Replacements in an antibody Fv against a WYL domain-containing protein

The starting design was an antibody Fv that sat on a WYL domain-containing protein from Paenibacillaceae, mainly against its strands. Nothing was measured in a lab: the structures were predicted, and every effect was judged by computation.

Target, possibly one domain of the protein: MPDKYIGQVIQIIYQDAKGIITKRIIRVWKIVDGKAIAYDFDKKARRPFRVDRILAVRPVGNPYAS

Starting Fv: VH: QVQLQESGPGLVKPSETLSLTCTVSGGSISSSSYAWGWIRQPPGKGLEWIGSIYSGRSAYYNPSLKSRVTISVDTSKNQFSLKMNSMTAADTAVYYCARLSKSYDYSSGISPGRYFDYWGQGTLVTVSS VL: QSALTQPPSVSGAPGQRVAISCTGSSANIGGGMLVHWYQQLPRTAPKLLIYGNSNRPSGVPDRFSGSQSGTSASLVITGLQPEDEADYFCQSLDFDSIYYVFGTGTKVTVL

The two are predicted to dock like this:
């Protein structure tokens, strides 16, 4: 759920407007109008991410406990 | 209600190219909400994802097959297709087309993951001399 | 590349409970990727049975339920019926390779 990840560092699989799929590490500040406003650690910039283009989410630093 | 139907040859010679088409009815392939995929199942065995495509975007593929697979969309016919080069006996399988679910449900704020909600009936492709 | 591991077969008498395990890794189920389940009746296409670990699409009886814990997921069928005799496949996403991964499949036999 996107709201539960606000403030956390997460890894996403993202498909951009051209259809290119990449993995990105981001920290979400807020979700507004179907966009996650987040810091993109690879681009070193704050960027909007369309939520409908996020294919998967995984927390960073969530150790494999089991 | 959305329906998918595979069409194409049931017999392919080794080293030749498989070409399959999936016709979509009861919905538009141009929808930005859904991807369209190909999955195969060798006789008596499990399911393997081949690749998927959103209309108007680049396809994305199973890494083990990527070098010989092309998926494309023909919006005028409401169809998407699969080409697979260099067929061998190991590629004998039932080939399914399917619709990939939405990546996000705005009404609930939940990402339900990606799953295949509608499937074609499947078409057997045999690779034999 | 890697499949999710399922038992090859399970069986039960009518009315009994059967459970099907689906075991993955930290790259998929253990990394928080959701698990989906398909029923494949003999000589038919797969049909969506459970999505998002535990959600039933319209028309799926409530005797089918799904759950996830750690690196594994489970499909449970209670009140087993003769028409439940089928192959069952789990599916998830392998986050590392960006690959929709299916389970090895389980044949359910109704005795």
């Amino acid at each position: 759920m996107p709201d539960k990840y606000i403030g956390q560092v997460i890894q996403i699989i993202y498909q951009d407007a051209k259809g290119i799929i990449t993995k990105r590490i981001i920290r979400v500040w807020k979700i507004v109008d179907g966009k996650a406003i987040a810091y993109d650690f690879d681009k070193k910039a704050r960027r909007p991410f369309r939520v409908d283009r996020i294919l998967a989410v995984r927390p960073v630093g969530n150790p494999y406990a089991s | 209600q959305v329906q998918l139907q595979e069409s194409g040859p049931g017999l392919v010679k080794p080293s030749e190219t498989l070409s399959l088409t999936c016709t979509v009815s009861g919905g538009s392939i141009s929808s930005s909400s859904y991807a369209w995929g190909w999955i195969r199942q060798p006789p008596g065995k499990g399911l393997e994802w081949i690749g998927s495509i959103y209309s108007g975007r680049s396809a994305y593929y199973n890494p083990s097959l990527k070098s010989r697979v092309t998926i494309s969309v023909d919006t005028s016919k409401n169809q998407f297709s699969l080409k697979m080069n260099s067929m061998t006996a190991a590629d004998t399988a039932v080939y399914y087309c399917a619709r990939l679910s939405k990546s996000y449900d705005y009404s609930s704020g939940i990402s339900p993951g990606r799953y295949f909600d509608y499937w074609g009936q499947g078409t057997l492709v045999t690779v034999s001399s | 590349q890697s499949a999710l591991t399922q038992p090859p077969s399970v069986s039960g008498a009518p009315g009994q409970r059967v459970a099907i395990s689906c075991t993955g890794s930290s790259a998929n189920i253990g990394g928080g990727m959701l698990v989906h389940w398909y029923q494949q009746l003999p000589r038919t296409a797969p049909k969506l049975l459970i999505y998002g670990n535990s959600n039933r699409p319209s028309g799926v009886p409530d005797r089918f339920s799904g759950s996830q814990s750690g690196t594994s997921a489970s499909l449970v069928i209670t009140g087993l019926q003769p028409e439940d005799e089928a192959d069952y496949f789990c599916q998830s996403l392998d986050f590392d390779s960006i690959y929709y991964v299916f389970g090895t499949g389980t044949k359910v036999t109704v005795l």

HC and LC mark the binder's heavy and light chains, numbered sequentially rather than by an antibody scheme. In CDR-L3, LC F95 lay across target Q11, I12, I13, K23, A56, V57 and R58, LC D96 formed a salt bridge with target R58, and LC I98 rested on target I13, I21 and K23. In CDR-H2, HC Y54 and R57 met target Q15, and HC Y60 leaned on target I21. In CDR-H3, HC S103 hydrogen-bonded to the backbone of target D52, and HC Y104 touched target V51. Each mutant was built on and compared with the best design so far, called the template.

1. HC Y104M/LC F95L was predicted to bind far worse than the starting design. The mutant could not be placed reliably, so its contacts were unknown. Both replacements removed an aromatic ring, one from target V51 and one from the broad patch around target I13 and A56. Aliphatic chains may have covered those surfaces less well, but the two effects could not be separated.

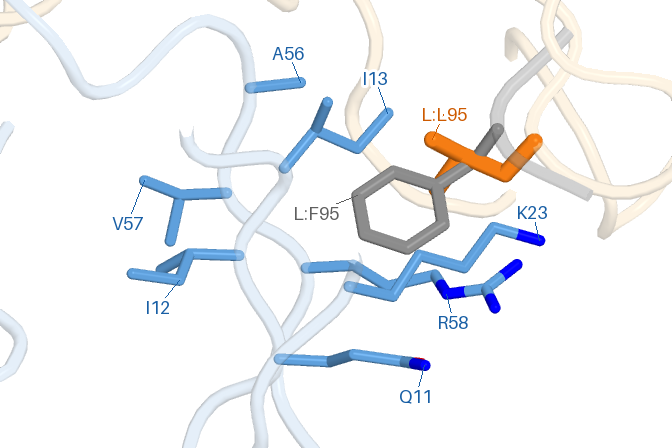
LC F95L near target I13, K23, A56 and R58, with the old side chain gray, the new one orange and target residues blue. Only one of the repeated predictions is pictured each time, with dashes for its possible hydrogen bonds; the text counts only contacts that most of the models share.

2. HC G109E/LC I98M was expected to reduce affinity. HC G109 had only grazed target P2, whereas LC I98 had fitted against target I13, I21 and K23. No dependable pose emerged to show whether the added charge or the more flexible methionine was at fault.

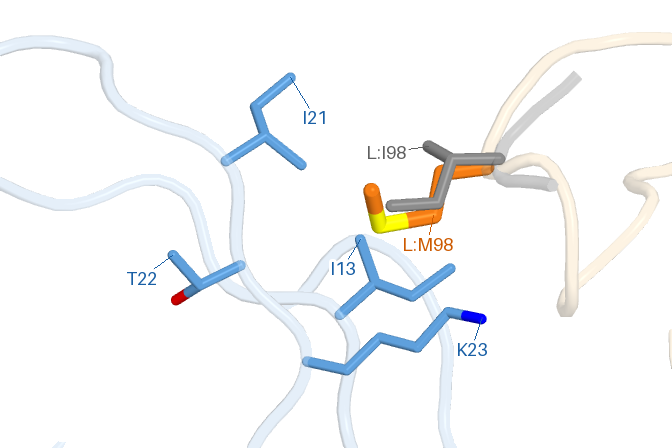
LC I98M beside target I13, I21, T22 and K23.

3. HC Y106F/G109S was predicted to strengthen binding and became the template. HC Y106 had brushed target G34, while the less polar phenylalanine settled on target M1. HC S109 had no stable partner. Elsewhere, HC Y60 gained target L55 and HC R114 bonded to the backbone of target I54, although HC S103 lost its bond to target D52. This suggested a favorable adjustment of the loop, to which either replacement could have contributed.

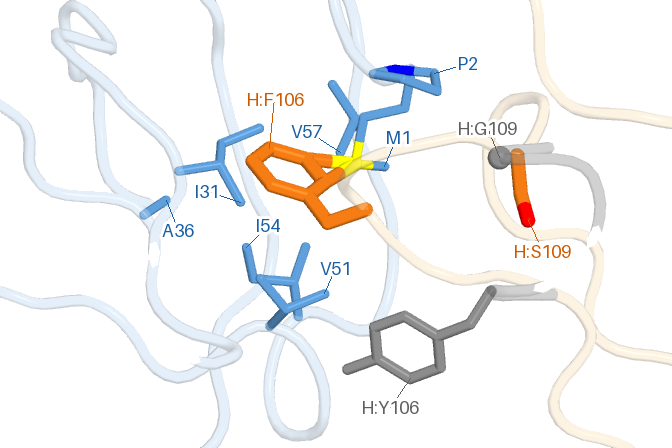
HC Y106F/G109S with target M1, P2, V51 and I54.

4. For HC S107N/P112D/LC G31L, the predicted effect was strongly negative. HC P112 had rested on target A56 and V57. In a shifted pose, the aspartate instead made a salt bridge with target K4 and a hydrogen bond to target Y5, while the other two positions stayed marginal. The new polar bonds may not have repaid the loss of proline's rigidity and nonpolar contact.

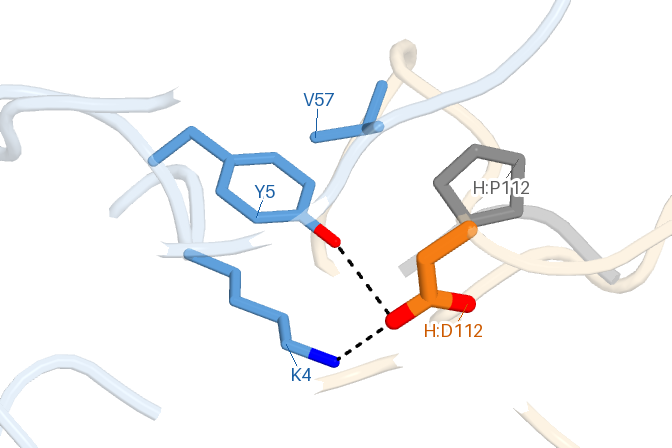
HC P112D with target K4, Y5 and V57.

5. HC Y60Q/LC L93T was expected to be a much weaker binder. HC Y60 had spanned target I21 and L55, and LC L93 had lightly touched target I13 and A56. Both replacements put more polar side chains beside hydrophobic surface, a plausible cost, although the mutant's placement was too uncertain to check it.

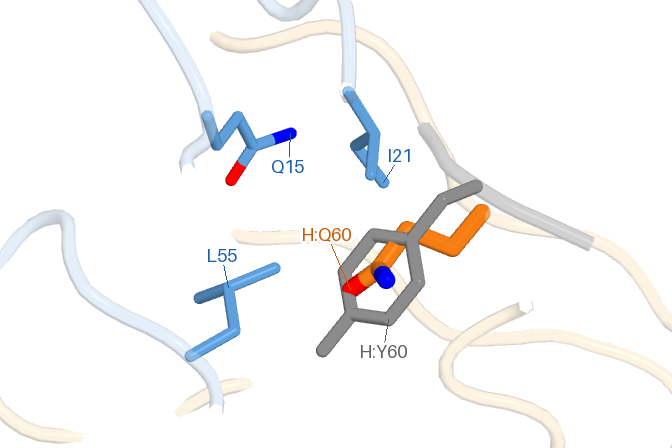
HC Y60Q beside target Q15, I21 and L55.

6. HC S109W was predicted to weaken binding sharply. Unlike the serine, the tryptophan reached target Y5, but HC F106 left target M1, HC P112 left target A56, and LC F95 left target V57. The bulky ring apparently gained its contact by disturbing the fit of both chains.

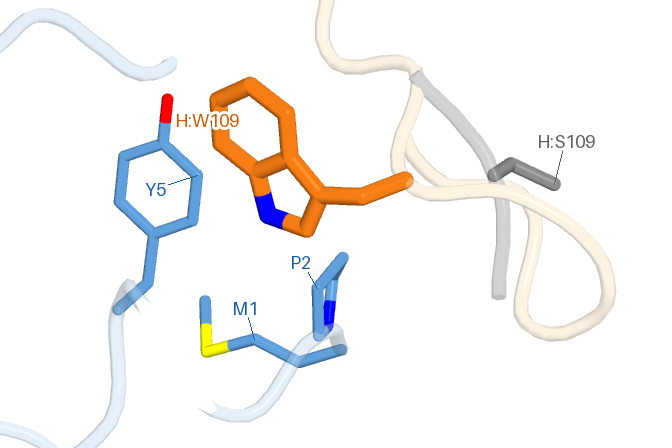
HC S109W with target M1, P2 and Y5.

7. HC Y104H/S111L was predicted to bind worse. In the template, HC Y104 touched target M1 and hydrogen-bonded to the backbone of target V51. Histidine kept only glancing contacts, perhaps for lack of reach, and the leucine skimmed target V57 just as serine had. The bond from HC R114 to target I54 also disappeared.

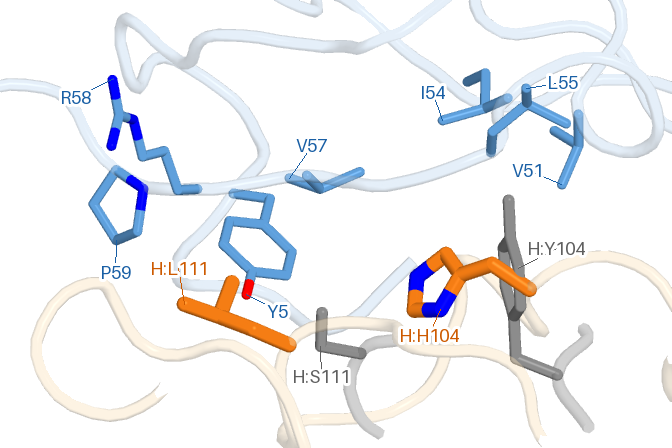
HC Y104H/S111L near target V51, I54 and V57.

8. LC F95W was expected to reduce affinity. Tryptophan kept all of phenylalanine's partners and the backbone hydrogen bond to target K23. The differences lay in CDR-H3, which gained contact with target D52 but lost interactions with target M1, I54 and A56. The larger ring may have altered how the Fv was seated, at the heavy chain's expense.

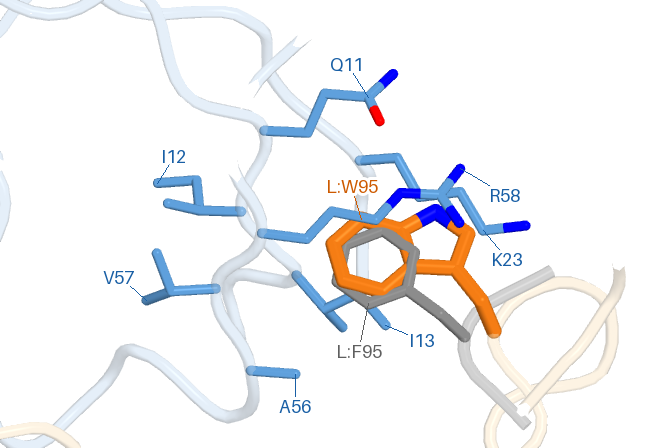
LC F95W among target Q11, I13, K23, A56 and R58.

9. HC K102R/LC M33S had a negative predicted effect. HC K102 had been at the fringe of target D52, and arginine found no lasting partner. LC M33 had lain against target R58, to which the serine hydrogen-bonded instead. The pose moved, bringing HC Y104 onto target Y5 and V57, taking HC F106 from target M1 to I10, and separating HC P112 from target A56. These mixed changes gave no clear cause.

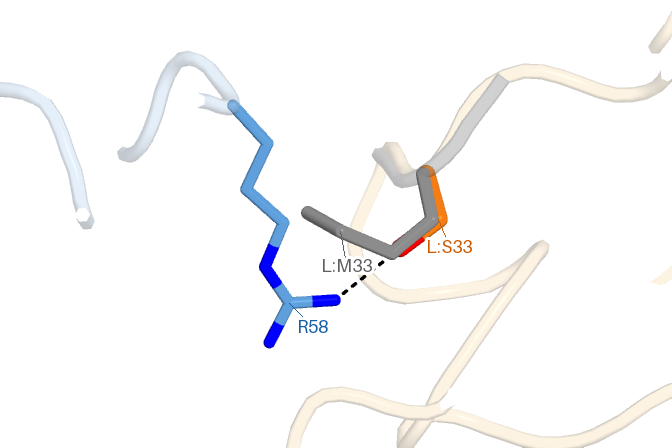
LC M33S beside target R58.

10. LC F95N was predicted to bind far worse. No trustworthy pose remained, but this single replacement did isolate the position. A small polar amide probably could not cover the patch around target I12, I13 and A56, or the aliphatic stems of target K23 and R58. Together with the tryptophan mutant, it pointed to a preference for a ring of phenylalanine's size.

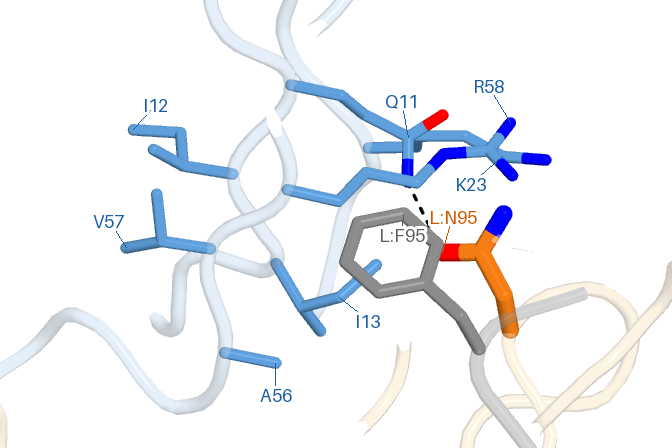
LC F95N among target I12, I13, K23, A56 and R58.

11. HC S109V was expected to be a weaker binder. Neither serine nor valine held a steady contact with the target, but HC R114 lost its bond to the backbone of target I54. The cost was therefore probably indirect, through the shape of the loop in this particular template.

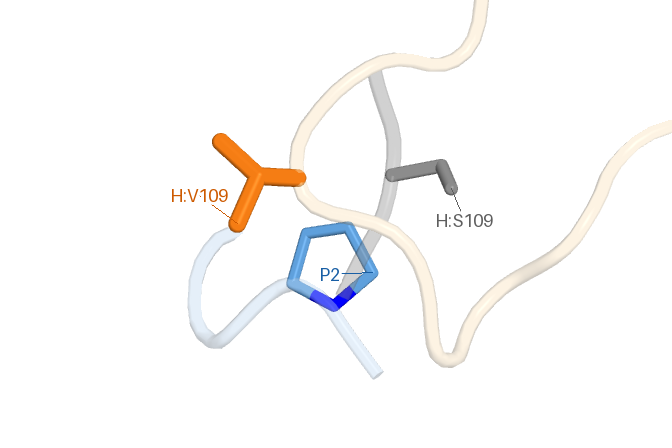
HC S109V near target P2.

12. HC Y104F/LC G31R was predicted to leave binding about unchanged and was not kept. Without its hydroxyl, HC residue 104 gave up the bond to target V51 and lay on target Y5 and V57. LC R31 bonded to the backbone of target P59, and the LC S26 backbone to target R58. These gains seemed to balance the losses, which included HC F106 on target M1, HC P112 on target A56 and LC F95 on target V57.

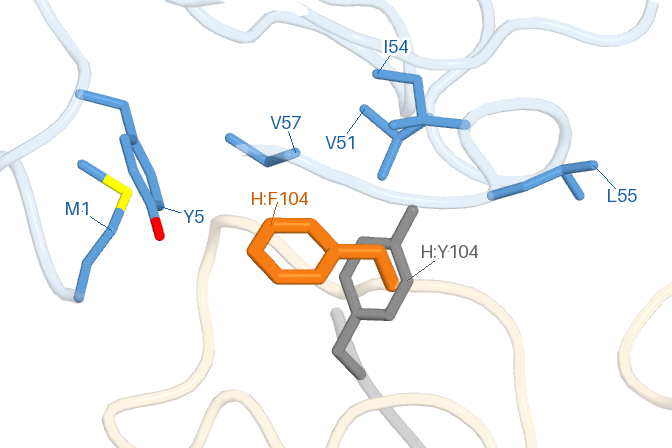
HC Y104F with target M1, Y5, V51 and V57.

13. HC I110F was expected to enhance affinity and was carried forward. The isoleucine had made no consistent contact, whereas phenylalanine lay against target Y5, I10, V57, R58 and P59, with its backbone hydrogen-bonded to target Y5. HC F106 and P112 let go of target M1 and A56, respectively. Bringing an idle position onto a broad, largely nonpolar surface apparently outweighed those losses.

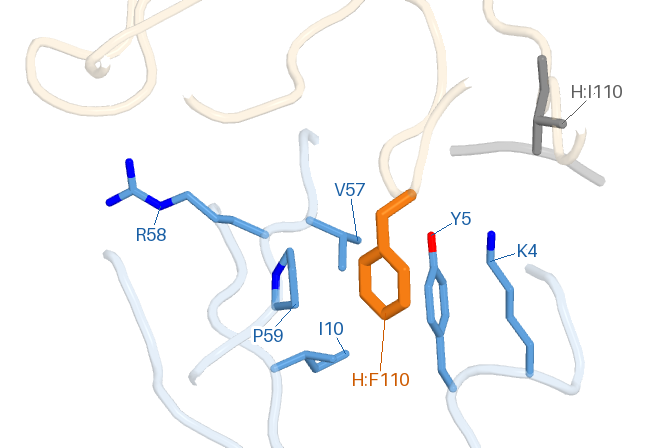
HC I110F among target Y5, I10, V57, R58 and P59.

14. HC Y60H/S111I/LC I98V was predicted to weaken binding. Histidine kept target L55 but lost I21, and the shorter valine no longer reached target K23. HC S111 had hydrogen-bonded to the backbone of target V57, while isoleucine, lacking a hydroxyl, lay on target Y5. The Fv shifted and gained some contacts, but HC F110 lost target P59 and its bond to target Y5. Thinner coverage of the strands was one plausible explanation.

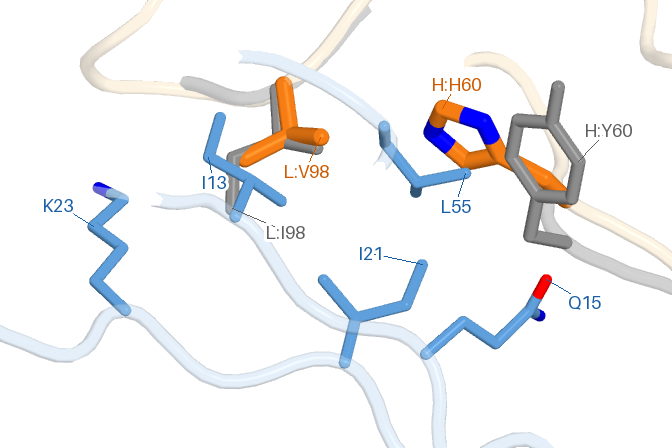
HC Y60H/LC I98V with target I13, I21, K23 and L55.

15. HC G113S/R114F/LC M33Q was predicted to bind better and became the template. HC F114 stayed on target L55, a natural partner for a nonpolar ring, without arginine's bonds to the backbone of target I54 and L55. LC Q33 exchanged methionine's contact with target R58 for a bond to the backbone of target V57. HC residue 113 still had no steady partner. Elsewhere, HC D105 gained a salt bridge and HC S107 a backbone pairing with target K4, while HC S109 lost its bond to that lysine and HC F110 lost target P59 and its bond to target Y5. The rearranged loop may have explained the gain, but no single replacement could be credited.

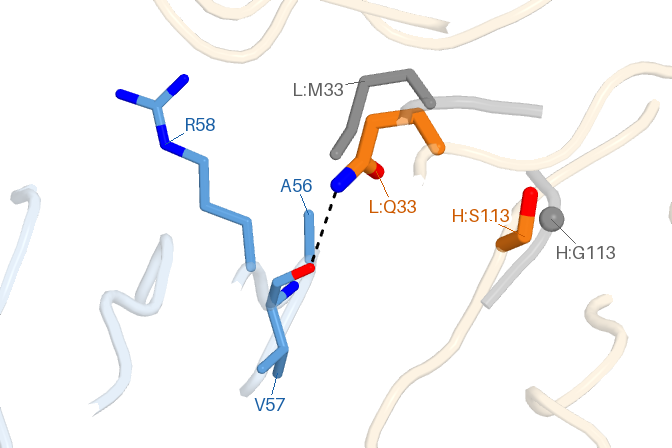
HC G113S/LC M33Q with target A56, V57 and R58.

16. HC S107Y/S108G/F114T was expected to reduce affinity greatly. The original residues had engaged target K4, Y5 and L55, respectively, and their replacements made only faint contacts. HC S109 also lost a bond to target D3, and HC S111 came off target Y5 and V57, although HC F110 gained the latter. The loop seemed to have loosened at several points together.

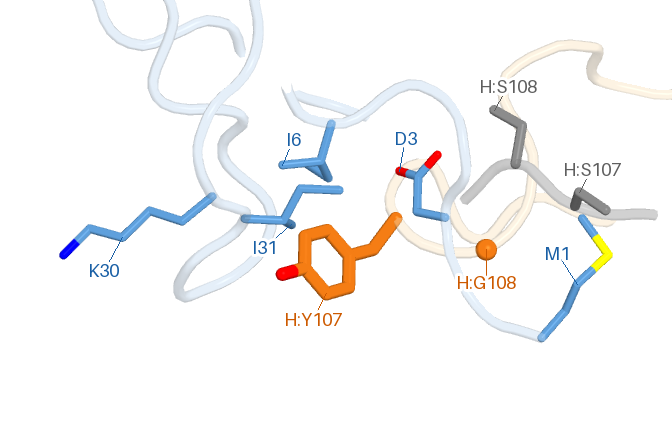
HC S107Y/S108G near target M1, D3, I6 and I31.

17. For HC S107T/S109I, the predicted effect was about neutral, and the template stayed. Threonine preserved the backbone pairing with target K4. Isoleucine kept the backbone bond to target D3 and touched target I31, while HC S108 supplied a bond to target D3 in place of the lost hydroxyl. Since valine had fared worse at HC 109 earlier, tolerance there seemed to depend on the surrounding loop.

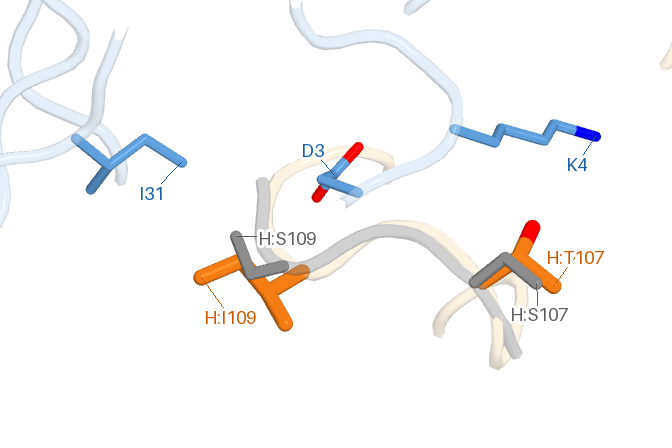
HC S107T/S109I with target D3, K4 and I31.

The best design was mutant 15, which carried HC Y106F/G109S/I110F/G113S/R114F and LC M33Q. It had a confidently modelled interface and was predicted to bind far better than the start.

Final Fv: VH: QVQLQESGPGLVKPSETLSLTCTVSGGSISSSSYAWGWIRQPPGKGLEWIGSIYSGRSAYYNPSLKSRVTISVDTSKNQFSLKMNSMTAADTAVYYCARLSKSYDFSSSFSPSFYFDYWGQGTLVTVSS VL: QSALTQPPSVSGAPGQRVAISCTGSSANIGGGQLVHWYQQLPRTAPKLLIYGNSNRPSGVPDRFSGSQSGTSASLVITGLQPEDEADYFCQSLDFDSIYYVFGTGTKVTVL

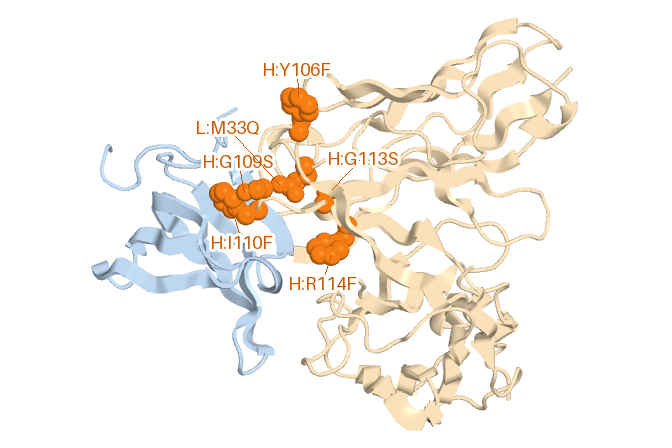
The final complex, with the target pale blue, the binder pale orange and side chains that differ from the start as orange spheres.

On the target's strands, the predictions favored closely fitted hydrophobic side chains: phenylalanine at LC 95 over target I13 and A56, with LC I98 and HC Y60 covering target I21 and its neighbors, though the last two were only changed alongside other replacements. In CDR-H3 they favored phenylalanine at HC 110, which ended among target Y5, I10, V28, I31 and V51, with HC P112 and F114 on target L55. Polar residues completed the interface: aspartates at HC 105 and LC 96 faced target K4 and R58, HC R57 bonded to target Q15, LC Q33 bonded to the target backbone, and small residues at HC 107 to 109 followed target D3 to Y5.

The predictions argued against asparagine or tryptophan at LC 95, against tryptophan at HC 109, and, less directly, against polar replacements at HC 60, 112 and 114. A new contact was not enough by itself and had to be weighed against what the rest of the interface gave up.